The target is a PemK/MazF family toxin from a type II toxin-antitoxin system: MRRGEIWWADLPAPAGRRPVVVLSRNEAYVIRQLVTVAPVTTRIRRIPTEVSLGSDDGLPKACVVSLDTITTIPRQSLTQPIGPLSTEKLAEVERALRFALDQRGPGL

The starting binder is a nanobody, numbered sequentially along its chain: QLQLQESGPGLVKPSETLSLTCTVSGGSISLNTYFWGWIRQPPGKGLEWIGHINGGGMKMYNPSLENRVTISVDTSKNQFSLKLSSVTAADTAVYYCARRDFWNPEWSHRGQGTLVTVSS

The site combines target strands carrying Trp7, Trp8, Pro81 and Ile82 with a loop carrying Gly58, Leu59 and Pro60. The binder meets this largely nonpolar surface with Phe35 in CDR1, His52, Met58 and Met60 in CDR2, and Phe102 and Trp103 in CDR3, among other residues. All structures and effects on binding here come from a predictive model's assessment of the interface, not from measurement. Each round edits the best design so far, called the parent sequence.

Round 1 changes Thr33 to Asn and Met58 to Leu. Predicted binding is essentially unchanged, and the parent sequence stays. Residue 33 still touches target Pro60, while residue 58 trades target Ile82 for Pro84, apparently an even exchange.

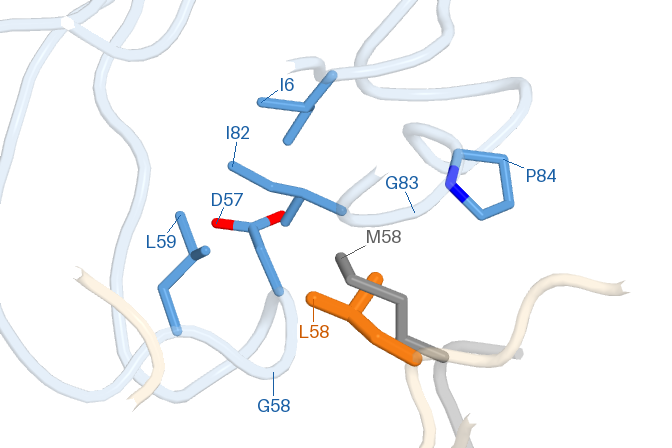
Met58 to Leu near target Ile82, Gly83 and Pro84, with the old side chain gray, the new one orange and target residues blue. Throughout, dashed lines are the polar contacts of just the one model drawn; the text goes by what most predictions agree on, which may be fewer bonds.

Round 2, His52 to Tyr with Trp103 to Phe, is computed to be strongly unfavorable. In the parent sequence, His52 hydrogen-bonds to the backbone of target Ile82, and Trp103 lies against target Trp8, Pro19 and the loop. The variant cannot be placed reliably, so a poor fit of the longer tyrosine or smaller phenylalanine is only a conjecture.

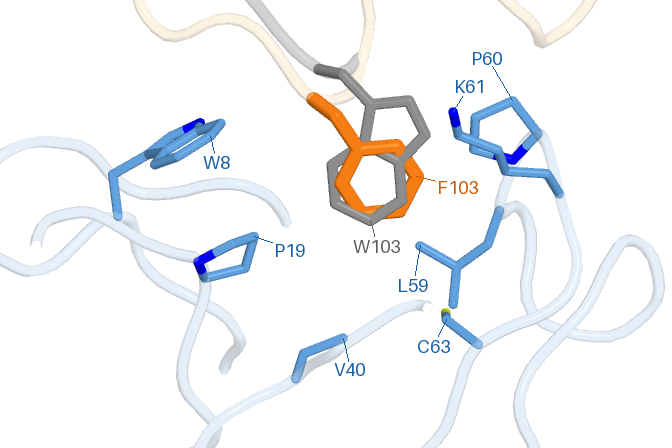
Trp103 to Phe among target Trp8, Pro19, Leu59 and Pro60.

In round 3, Phe35 to Tyr and Asn54 to Asp sharply reduce predicted binding. Phe35 ordinarily rests on target Ile82, and Asn54 hydrogen-bonds to the backbone of target Gly58. No dependable complex emerges; a hydroxyl and a negative charge may be costly to bury here.

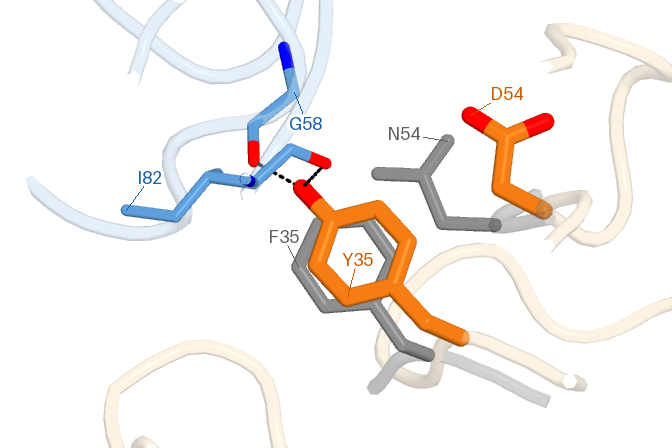
Phe35 to Tyr and Asn54 to Asp beside target Gly58 and Ile82.

Round 4 pairs Phe35 to Tyr with Arg100 to Lys, and the variant is predicted to bind more weakly. Tyr35 exchanges contact with target Ile82 for a hydrogen bond to the target's Gly58 backbone, and Lys100 bonds to target Gln80. However, binder Asn32 and Asn54 each lose a bond to the target loop, so the gains may not repay the losses.

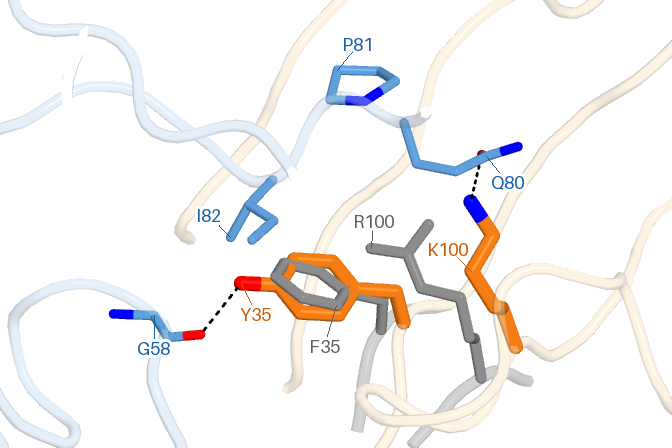
Phe35 to Tyr and Arg100 to Lys with target Gly58, Gln80 and Ile82.

With Asn32 to Tyr and Lys59 to Tyr, round 5 underperforms in silico. Asn32 hydrogen-bonds to the backbone of target Ser55 and Leu59, whereas Lys59 only grazes target Pro84. A bulky ring may not substitute for the small amide, but the new contacts are uncertain.

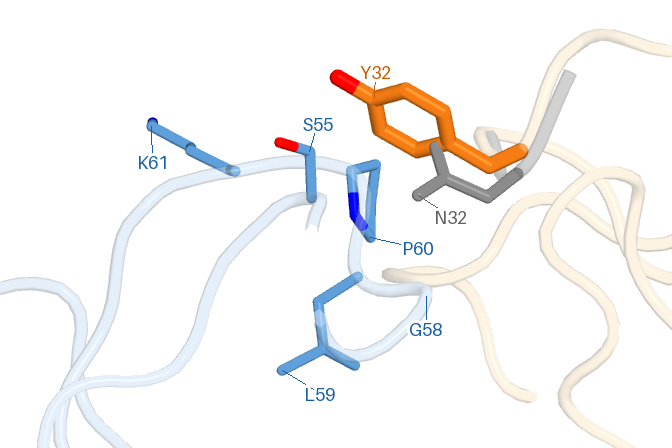
Asn32 to Tyr near target Ser55, Gly58 and Leu59.

Round 6 changes Phe35 to Met and Met60 to Ile, and predicted binding is greatly reduced. Flexible Met60 stretches across target Glu5, Trp7, Pro81 and Gly83, which branched isoleucine may be unable to do. The ring against target Ile82 is also removed, and the model finds no convincing arrangement.

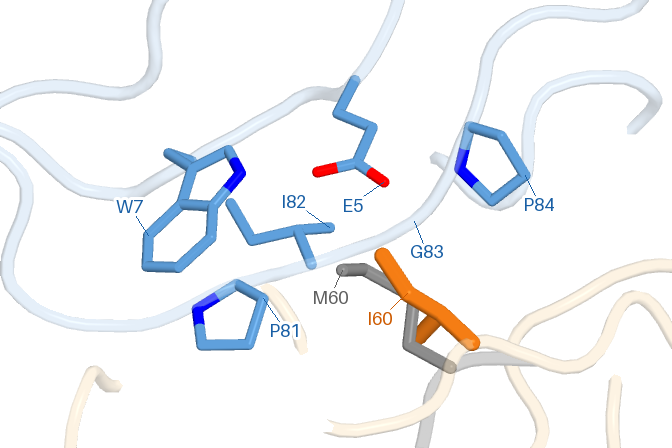
Met60 to Ile with target Glu5, Trp7, Pro81 and Gly83.

Met58 to Trp and Asn104 to Met, in round 7, are computed to be highly unfavorable. Met58 sits against target Ile82 and Gly83, while Asn104 hardly reaches target Trp8. Either larger side chain might crowd the interface, though there is no trustworthy geometry to check.

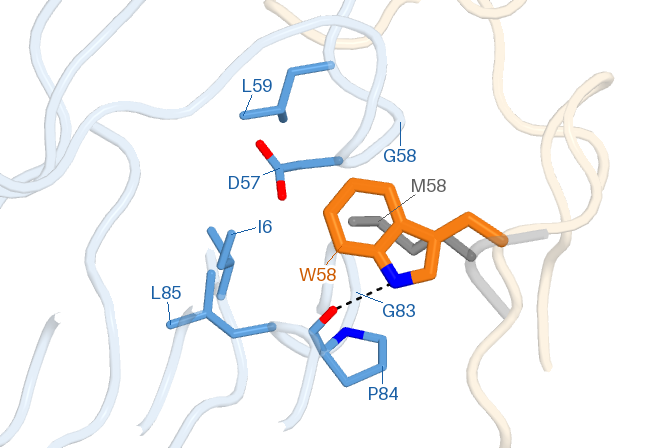
Met58 to Trp near target Gly58, Gly83 and Pro84.

Round 8 makes His52 to Phe and Met60 to Asn; the variant is predicted to bind far more weakly. Its placement is unresolved, but phenylalanine cannot reproduce the histidine's hydrogen bond to target Ile82, and asparagine is probably too short and polar for the surface that methionine covers.

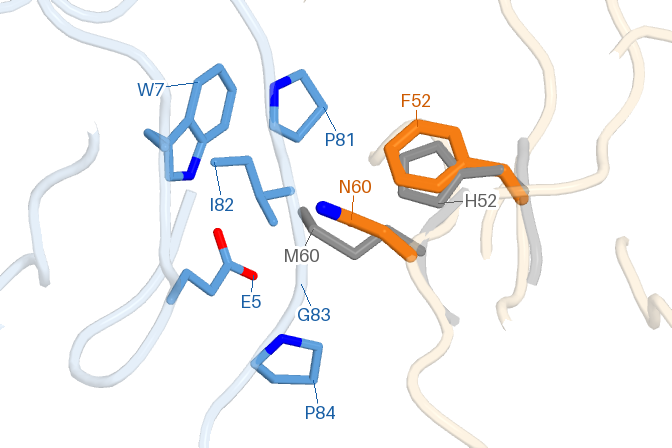
Met60 to Asn and His52 to Phe beside target Trp7, Pro81 and Ile82.

Round 9 changes Gly56 to Ala and Arg100 to Ala. Predicted binding is improved, and both edits enter the parent sequence. Ala56 gains contact with target Asp56, while Ala100 gives up the arginine's marginal contact with target Gln80 through Ile82. Binder Asn54 switches its hydrogen bond from the backbone of target Gly58 to that of Ile82, and binder Met58 and Met60 reach target Pro84. Either edit could be helping CDR2 settle onto the strand.

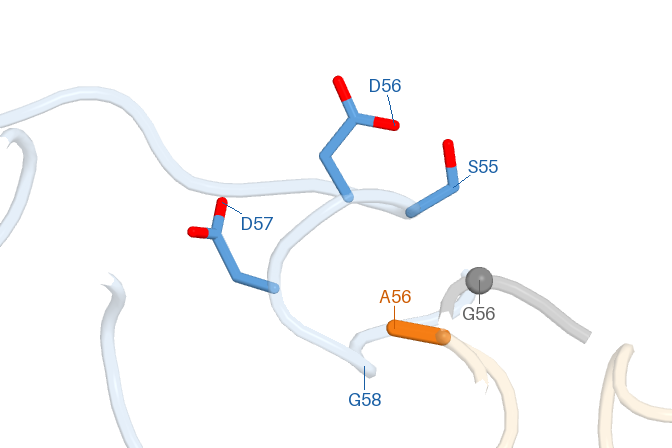
Gly56 to Ala beside target Ser55, Asp56, Asp57 and Gly58.

Round 10, Phe35 to Val with Met60 to His, underperforms severely in silico. Valine may fall short of target Ile82, and a rigid polar ring may not follow methionine's path over target Trp7 and Pro81. The modelled complex is too uncertain to confirm either idea.

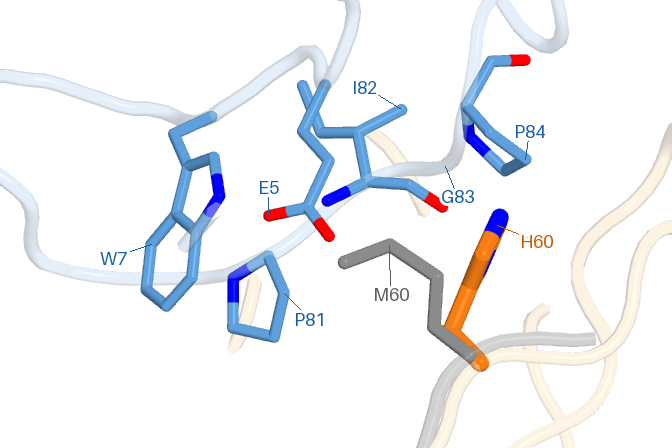
Met60 to His, with the variant overlaid on the parent sequence's pose, near target Trp7, Pro81 and Pro84.

In round 11, Phe102 to Ile and Trp107 to Gln greatly reduce predicted binding. Phe102 nestles among target Trp8, Leu59, Pro60 and Ile82, and its backbone hydrogen-bonds to that tryptophan. Losing the ring is a plausible cause, but the variant has no reliable placement, and Trp107, though lacking steady target contact, could support CDR3.

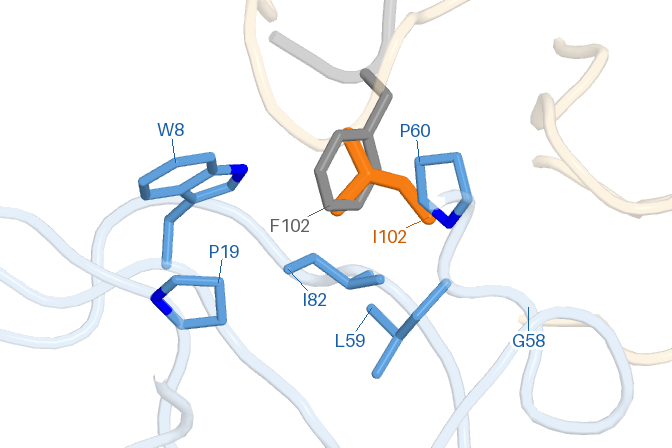
Phe102 to Ile among target Trp8, Leu59, Pro60 and Ile82.

Round 12 introduces Lys59 to Met and Glu106 to Ser, a pair that is computed to be favorable and is carried forward. Residue 59 still only brushes target Pro84, and residue 106 has no stable contact in either form. The backbone of binder Trp103 gains a hydrogen bond to target Arg17, but the edited residues' own contacts do not explain the result.

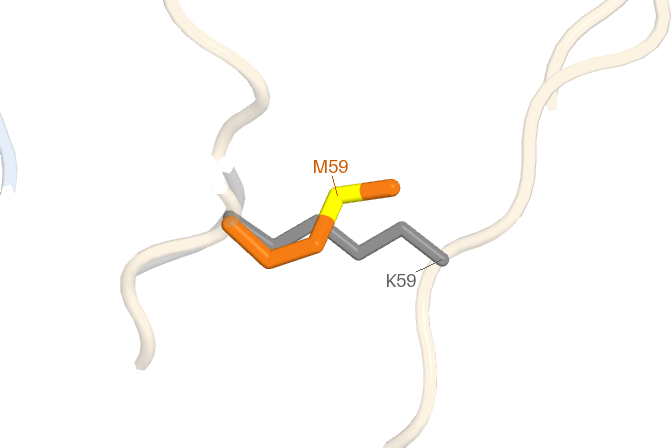
Lys59 to Met, with no target residue close enough to be drawn.

With Thr33 to Gly and Ala56 to Gly, the round 13 variant is predicted to bind more tightly and becomes the parent sequence. Residue 33 remains at the fringe of target Pro60, residue 56 eases away from target Asp56 and Asp57, and binder Asn54 now rests against target Gly58. Glycine may let the loops adjust. The reversal also suggests that Ala56 is not essential to the gain in round 9.

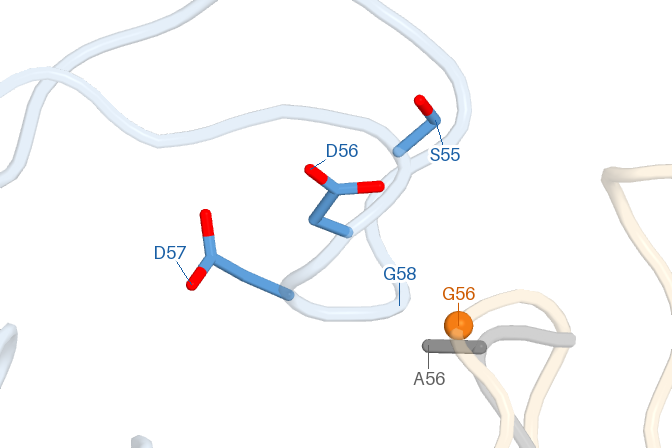
Ala56 to Gly beside target Ser55, Asp56, Asp57 and Gly58.

Round 14, Asn54 to Arg with Trp103 to Phe, is computed to be strongly unfavorable. Asn54 bridges target Gly58 and Ile82, where arginine may not fit, and phenylalanine offers less surface than tryptophan to target Trp8, Pro60 and Lys61. The model yields no credible complex for comparison.

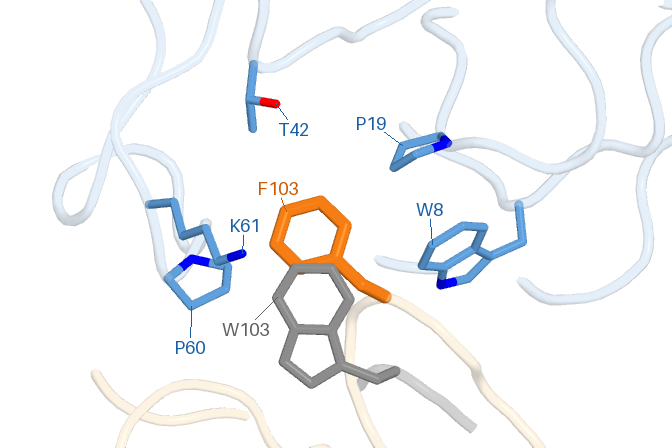
Trp103 to Phe near target Trp8, Pro60 and Lys61.

Round 15 changes Gly56 to Lys and Met60 to Tyr, and predicted binding is much reduced. Lys56 merely skims target Asp56 and Asp57 despite their opposite charge, and Tyr60 loses the methionine's contacts with target Glu5, Trp7 and Pro84. The binder shifts: its His52 bonds to the backbone of target Pro81 instead of Ile82, and its Glu66 loses a salt bridge to target Arg2. The bulky ring may force this displacement.

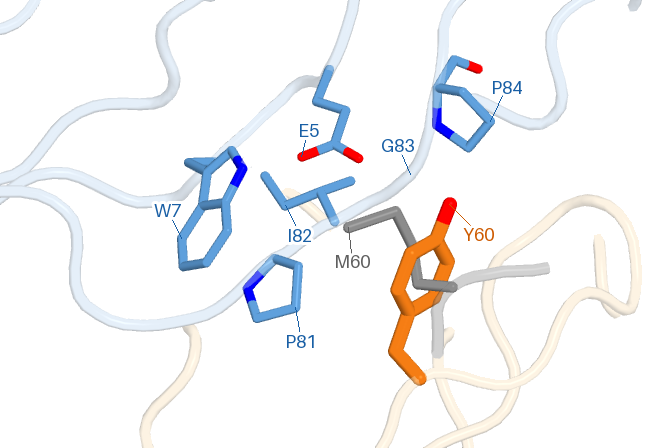
Met60 to Tyr with target Glu5, Trp7, Pro81 and Ile82.

In round 16, Gly55 to Leu with Ala100 to Arg underperforms in silico. Leu55 loses the glycine's faint contact with target Ser55 and Gly58. Arg100 hydrogen-bonds to target Gln80 and the Pro81 backbone, but binder Asn54 loses its hold on target Gly58 and Ile82. As in round 4, new polar contacts seem to come at the expense of existing ones.

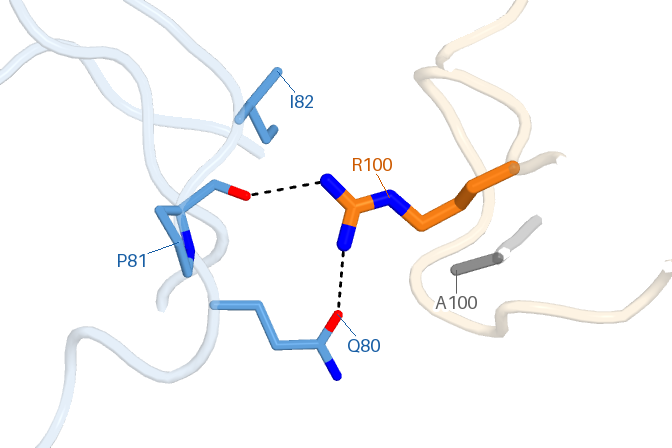
Ala100 to Arg beside target Gln80, Pro81 and Ile82.

The best design is that of round 13, which carries Thr33 to Gly, Lys59 to Met, Arg100 to Ala and Glu106 to Ser. It far outperforms the starting binder in silico, and its interface is modelled with confidence.

Its sequence is: QLQLQESGPGLVKPSETLSLTCTVSGGSISLNGYFWGWIRQPPGKGLEWIGHINGGGMMMYNPSLENRVTISVDTSKNQFSLKLSSVTAADTAVYYCARADFWNPSWSHRGQGTLVTVSS

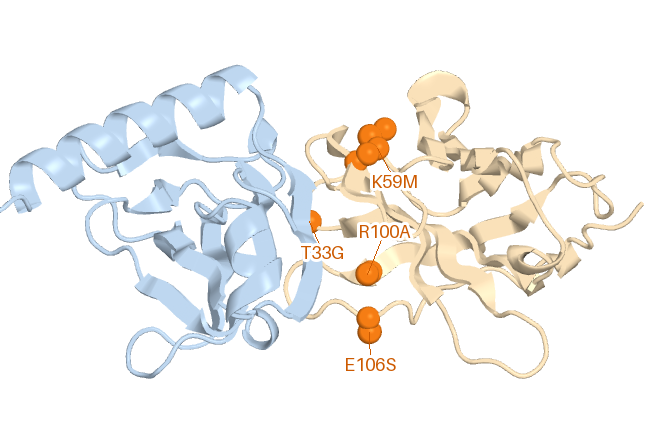
The final complex, with the target pale blue, the binder pale orange and side chains that differ from the start as orange spheres.

Against this target, the predictions favor large aromatics at binder positions 102 and 103, covering target Trp8 and Pro60, and a phenylalanine at 35 against target Ile82. They favor flexible, unbranched Met60 across target Trp7 and Pro81, with compact, polar His52 and Asn54 bonding to the target's Ile82 backbone. Around this core they favor small or uncharged binder residues: Gly33, Met59, Ala100 and Ser106. They disfavor shrinking the core aromatics, replacing Met60, disturbing His52 or Asn54, and placing a long cationic side chain at 100, even when it forms hydrogen bonds. Because the edits come in pairs, each preference for a single position remains an inference.